# Substitutions at the interface between an antibody Fv and a PqqD family protein

The binder covered a largely helical surface of a PqqD family protein from Actinomycetes, where acidic side chains lay alongside hydrophobic ones. All structures and changes in binding described here were computed, and none was measured.

Target sequence: MTPDSVPVPRLDVRFRNIRGQVLIARGEDALELTEAAAFVFRRIDGTRTVRRIGEELAAEYGIGADEAVTDAGDVLTHLAEAGFIGVEAPSS

Starting Fv: VH: QVELVQSGAEVKKPGESLKISCKGSGYLLKFATIGWVRQAPGKGLEWMGIIRLIVDRTRYSPSFQGQVTISADKSISTAYLQWSSLKASDTAMYYCARSDPLAPFLIYDYWGQGTLVTVSS VL: DIALTQPASVSGSPGQSITISCTGTSSVLGNKNLVSWYQQHPGKAPKLMIYEVSKRPSGVSNRFSGSKSGNTASLTISGLQAEDEADYYCSSLAGGTNNLVFGGGTKLTVL

In silico complex, binder last:
Amino acid sequence: MTPDSVPVPRLDVRFRNIRGQVLIARGEDALELTEAAAFVFRRIDGTRTVRRIGEELAAEYGIGADEAVTDAGDVLTHLAEAGFIGVEAPSS
Amino acid sequence: QVELVQSGAEVKKPGESLKISCKGSGYLLKFATIGWVRQAPGKGLEWMGIIRLIVDRTRYSPSFQGQVTISADKSISTAYLQWSSLKASDTAMYYCARSDPLAPFLIYDYWGQGTLVTVSS
Amino acid sequence: DIALTQPASVSGSPGQSITISCTGTSSVLGNKNLVSWYQQHPGKAPKLMIYEVSKRPSGVSNRFSGSKSGNTASLTISGLQAEDEADYYCSSLAGGTNNLVFGGGTKLTVL
């Protein structure tokens, strides 16, 4: 994903908070998220770019914005490849 | 169940090349962020750099930029640390460590056993 | 340039609580919630004890706790045991680059 990519939530993914642990599930697949990963995941709304999510991550955790955008993009790429989120198709 | 197994100890002379390895099991290495950490004899931990395998991106500490190469072969779940020309000051223990691939931060929850590299005449 | 400062050594007796400090600049520790602590026994690899200031990984005793106030993070070990004798390292991310930085390490001696 690039900083201008827009991640899209999937309707078939469930988000659960069980005894302080955050899980996301799709069918029989499940992932446990750290608080930081859950922070990123909650900002996937089909309108926020990777850049904006990374900037919000940087502000929340007090880290450098450029690397936070890169790190958020890497996390979002993983989630997309694992099938837990979509990416809005770019105009051709 | 995640396990990182490093290659064995090395004894080298100055000017020789070396490539040491870190093989992962119990988790898919292609989603990992693998870091390398140096510890000189009797000294503290020094972060050298990382490779993010999902995007094949490396980042180096300024102290190690241009002095080592970090790479990986995802097909055999193995990360590498490589010198083209060793110096006596490269004598140290070298650890690989995994960061949680879903975290945007470097938190090393699994460590290899270390590879001792000795560089002497 | 960017440093996390730890005392070189601390000591305590079995059953006591001890605290190890980790002090940095605001760019490394200020508003950041990214401090980790690692334990290293002689000849062994480091082990993650605390992440995100105060969180314990599964399998780490609740005798280990972490906190942060201003530019100082702290690791507290309660009910000190002989097996706690080790080196302890704090870590954080450097401001601007998000490179990892380790503190210089603290040797804990259990008397």

Numbering is sequential along each chain; binder residues carry VH or VL, and unprefixed residues are the target's. Initially, VH arginines paired with E67, D71 and D74, while CDR-H3 covered hydrophobic residues including L31, V75 and L79. Each variant was compared with the parent sequence, the best design up to that point, and replaced it only if it ranked higher.

## 1. VH F31L

Between VH F31L and the parent sequence, predicted binding favored the parent. In CDR-H1, leucine kept phenylalanine's packing against H78 and added a backbone hydrogen bond to it, while VH I54 also reached H78. These contacts did not explain the decline.

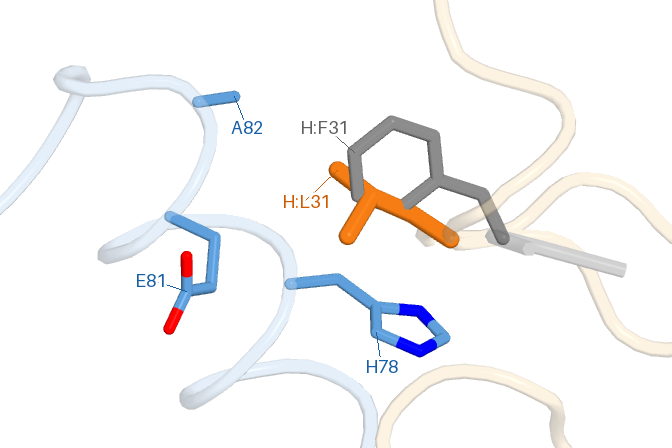
VH F31L beside H78, E81 and A82, with the old side chain gray, the new one orange and target residues blue. Each close-up shows one of several predicted models, with close polar atoms joined by dashes; the text follows the consensus of the predictions, so the two can differ.

## 2. VH R57L/D100Q

VH R57L/D100Q was computed to be highly unfavorable for binding. In the parent, VH R57 of CDR-H2 lay against T70 and paired with D74, whereas VH D100 of CDR-H3 only grazed T34. The variant could not be placed reliably. Removing the salt bridge was a plausible cause, although neither substitution was tested alone.

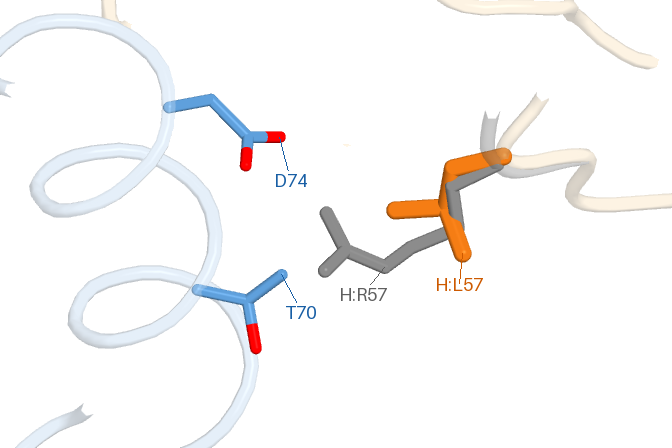
VH R57L superimposed on the parent pose, near T70 and D74.

## 3. VH F31L/VL L93I

VH F31L/VL L93I appeared to leave predicted binding essentially unchanged. VH L31 packed against E81 as well as H78, and VL I93 in CDR-L3 lost leucine's marginal contact with I63. The broader packing may have offset the cost seen with VH F31L alone.

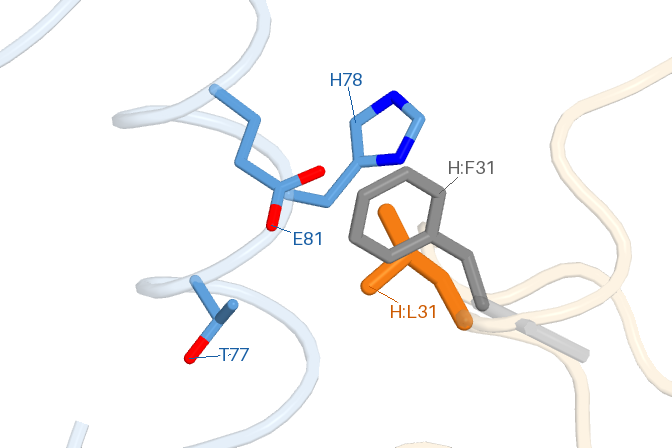
VH F31L near T77, H78 and E81, with the parent superimposed on the new pose.

## 4. VH A103S/VL G96D

The binder bearing VH A103S/VL G96D was predicted to bind better than the parent sequence and replaced it. In CDR-L3, glycine's glancing contacts with G64 and E67 gave way to a main-chain hydrogen bond between VL D96 and G64. VH S103 in CDR-H3 remained peripheral, brushing A37 and V75 in addition to T34. The new bond may have helped, but the two contributions were not separated.

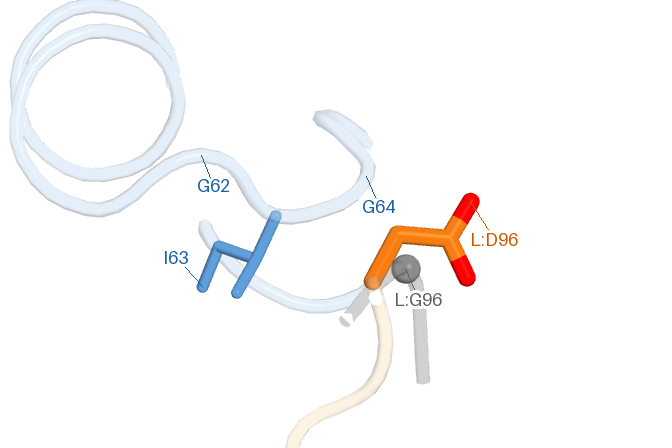
VL G96D near G62, I63 and G64, with the parent superimposed on the new pose.

## 5. VH L102F/P104R

The computed binding outlook for VH L102F/P104R was strongly negative, and no reliable complex emerged. Within CDR-H3, VH L102 had rested against L31, H78 and L79, and VH P104 against A36, A37, L57 and V75. This mostly nonpolar patch probably could not accommodate the larger ring, the long charged side chain, or both.

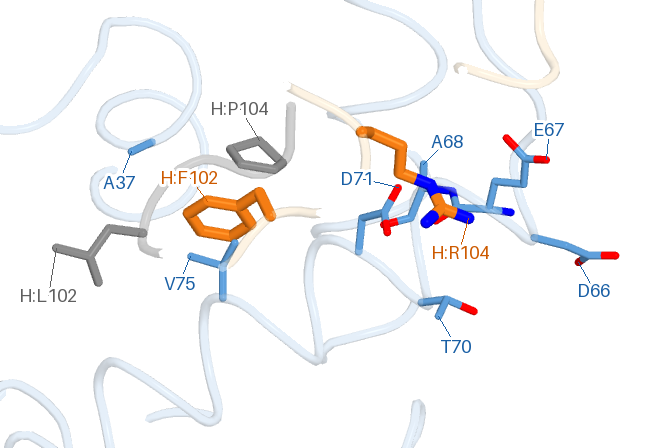
VH L102F/P104R superimposed on the parent pose, with A37, D66, E67, A68, T70, D71 and V75.

## 6. VH I54R

Against the parent sequence, VH I54R held a large advantage in predicted binding and was carried forward. Isoleucine in CDR-H2 had packed against acidic E81. Arginine instead ran along G73, D74 and T77, formed a salt bridge with D74, and hydrogen-bonded to the backbones of M1 and T70. Its length and charge apparently suited this acidic helix.

Elsewhere, VH P101 and VH L102 gained contacts, while VH P104 lost some packing and VL D96 lost its bond to G64.

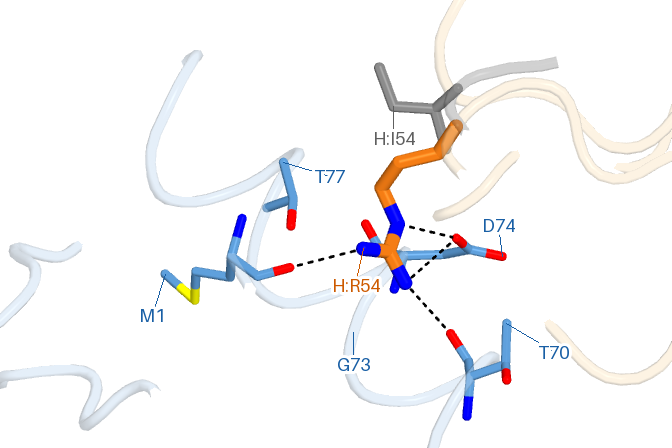
VH I54R among M1, T70, G73, D74 and T77, with the parent superimposed on the new pose.

## 7. VH F31N/R52K

VH F31N/R52K was modelled as unfavorable for binding. Asparagine exchanged the ring's packing against T77 and E81 for a hydrogen bond to E81. In CDR-H2, lysine preserved arginine's salt bridges to D71 and D74 but not to E67, and both CDR3 loops lost some packing. Either the missing ring or lysine's smaller charged group could have been responsible.

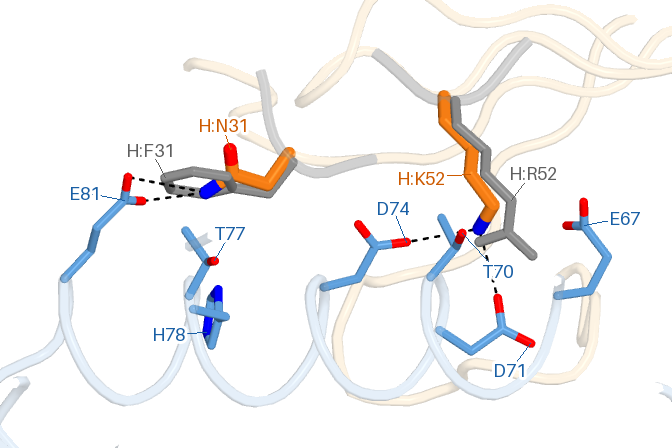
VH F31N/R52K with E67, T70, D71, D74, T77, H78 and E81.

## 8. VH L28N/S103A

VH L28N/S103A appeared to improve predicted binding, and both substitutions were retained. VH N28 in CDR-H1 just reached E81, where leucine had made no stable contact. The restored VH A103 grazed T34 as serine had, and framework residue VL Y51 gained packing against T34. These small changes did not reveal which substitution mattered.

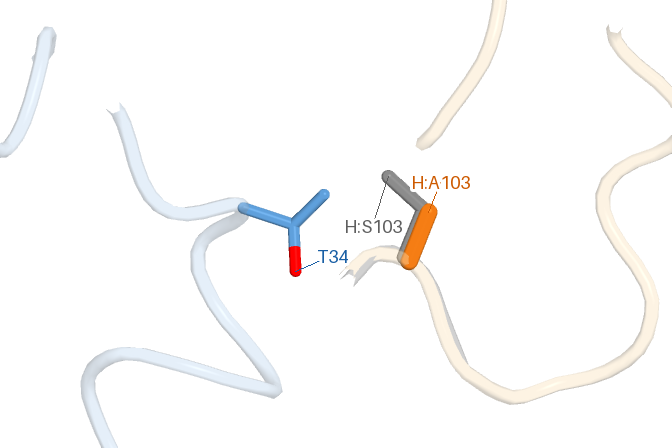
VH S103A beside T34.

## 9. VH R59H

The binder bearing VH R59H was expected to bind less well than the parent sequence. This CDR-H2 arginine had packed against E67 and formed a salt bridge with it; histidine, shorter and mostly uncharged, scarcely reached it, which probably explained the decline. The salt bridge from VL K32 to E60 and two VL hydrogen bonds also disappeared, although VL D96 regained its bond to G64.

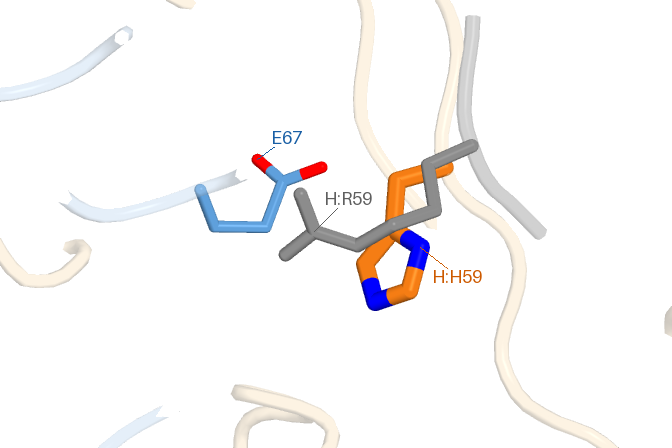
VH R59H beside E67.

## 10. VH F31L/VL L29I

For VH F31L/VL L29I, the predicted effect on binding was negative. VH L31 packed against T77 and H78, whereas phenylalanine had spanned T77 and E81. VL position 29 in CDR-L1 made no stable contact with either side chain, yet VL lost its salt bridge to E60 and contacts with G64, so an indirect effect remained possible.

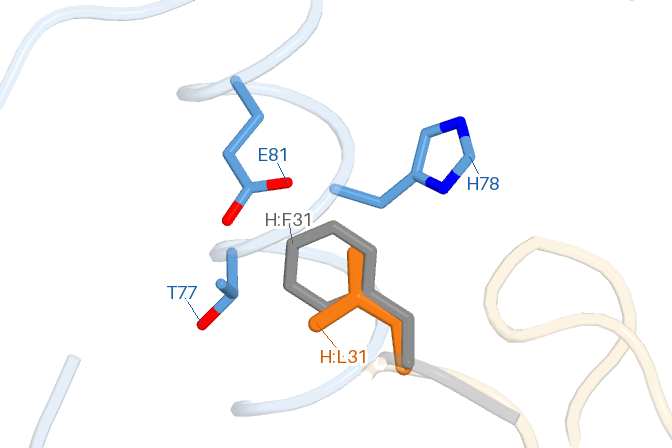
VH F31L beside T77, H78 and E81.

## 11. VH F31Y/R57H

VH F31Y/R57H tied with the parent sequence in predicted binding and was not adopted. Tyrosine lost packing against T77 but kept a ring on E81 and hydrogen-bonded to it. Histidine gave up arginine's hydrogen bond to T70 and only brushed E67, while VH R52 gained a bond to the E67 backbone. Gains and losses may have cancelled.

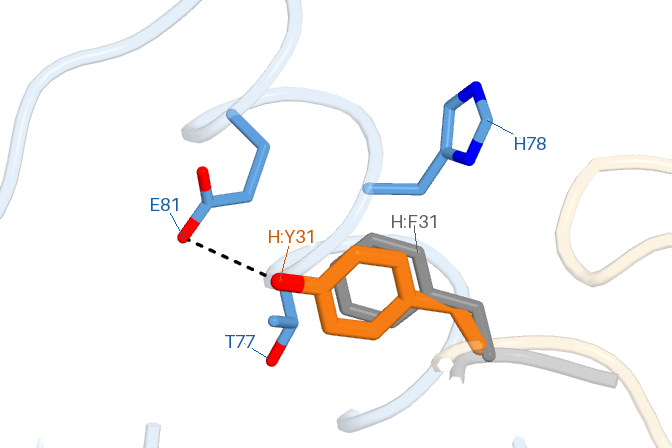
VH F31Y beside T77, H78 and E81.

## 12. VL G95E

VL G95E had no appreciable effect on computed binding. The CDR-L3 glycine's main-chain hydrogen bond with G64 was replaced by a faint contact with G62, and VL N33 lost its bond to E35. Both bonds therefore seemed dispensable here.

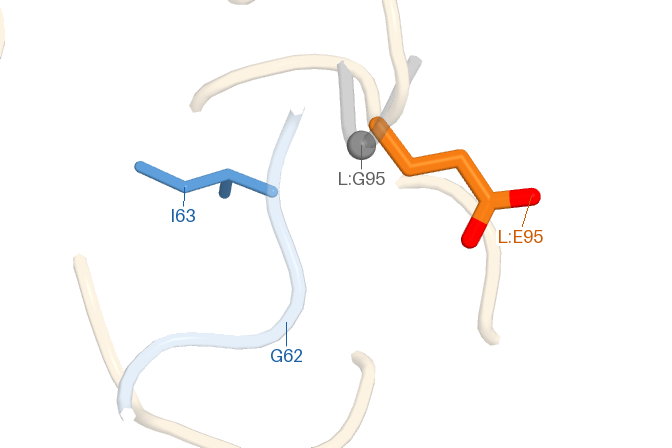
VL G95E beside G62 and I63.

## 13. VH R52F/L102Q

VH R52F/L102Q appeared to impair predicted binding severely, leaving no dependable model of the complex. Phenylalanine removed the charge that had engaged E67, D71 and D74. Glutamine introduced a polar amide where leucine had fitted against L31, L33, H78 and L79. Either mismatch might have sufficed.

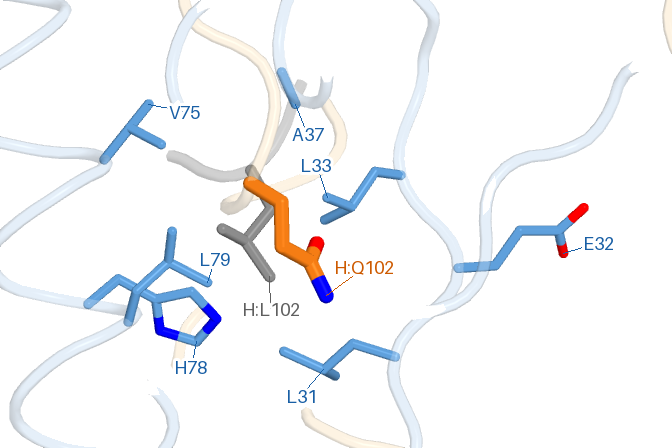
VH L102Q with L31, E32, L33, A37, V75, H78 and L79.

## 14. VH T33S/R59K

The binder bearing VH T33S/R59K was predicted to bind more weakly than the parent sequence. Serine in CDR-H1 grazed D74 as threonine had, and lysine retained arginine's packing and salt bridge with E67. Only the packing of VL N98 against G64 was lost, so the contacts offered little explanation.

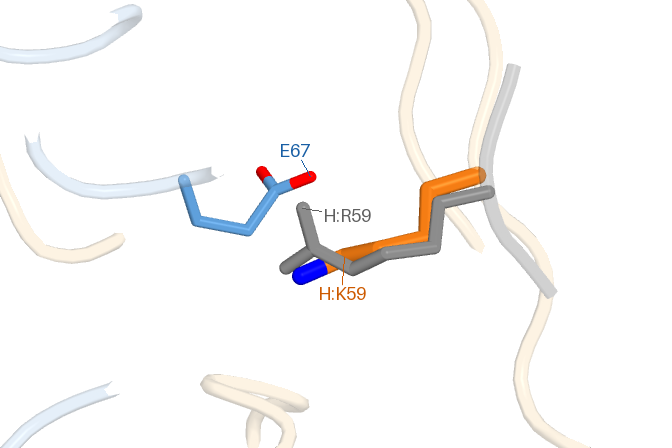
VH R59K beside E67.

## 15. VH R54I/L102V

The modelled binding outlook for VH R54I/L102V was strongly negative. Isoleucine exchanged the arginine network around D74 for packing against E81. The shorter valine kept L33 and H78 but lost L31, L79 and the backbone hydrogen bond to T34. The binder shifted, with VH R57 gaining a salt bridge to D74 and VH R52 losing its bridge to E67. Variant 6 suggested that removing VH R54 was costly; valine's share remained unresolved.

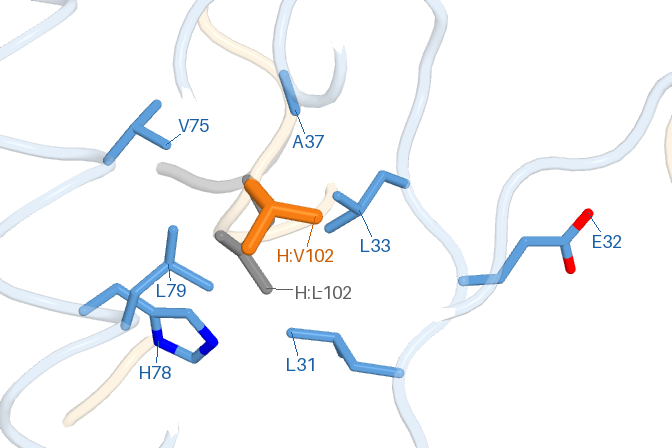
VH L102V with L31, E32, L33, A37, V75, H78 and L79.

## The resulting design and the target's preferences

The best design was variant 8, which carried VH L28N/I54R and VL G96D and ranked far above the starting Fv in predicted binding.

Final Fv: VH: QVELVQSGAEVKKPGESLKISCKGSGYNLKFATIGWVRQAPGKGLEWMGIIRLRVDRTRYSPSFQGQVTISADKSISTAYLQWSSLKASDTAMYYCARSDPLAPFLIYDYWGQGTLVTVSS VL: DIALTQPASVSGSPGQSITISCTGTSSVLGNKNLVSWYQQHPGKAPKLMIYEVSKRPSGVSNRFSGSKSGNTASLTISGLQAEDEADYYCSSLAGDTNNLVFGGGTKLTVL

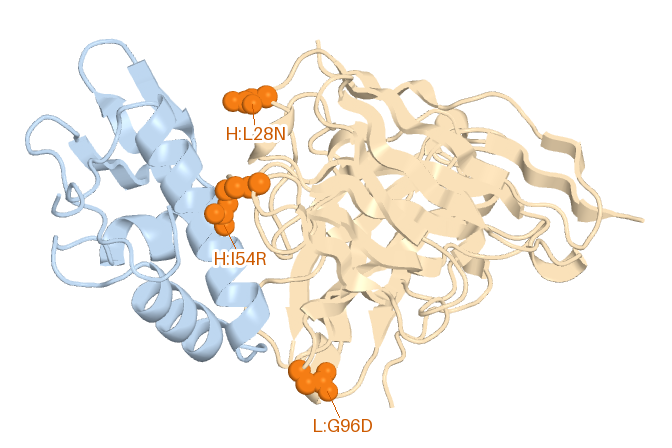
The final complex, with the target pale blue, the binder pale orange and side chains differing from the start as orange spheres.

The predictions favored arginines at VH positions 52, 54 and 59, facing E67, D71 and D74, with single substitutions supporting the latter two. They also favored a nonpolar CDR-H3 tip: VH L102 against L31, L33, H78 and L79, and VH P104 against A36 and V75. VH F105 covered L57, Y61 and I63 but was never varied. An aromatic residue at VH position 31 was the safer choice near T77 and E81, although leucine was tolerated in one pairing. VL contacts around G64 were more forgiving.

The changes to avoid were replacing the three arginines, even with lysine, and placing bulkier, shorter or polar residues at VH position 102 or a long charged one at VH position 104. Most of these cautions rested on paired substitutions.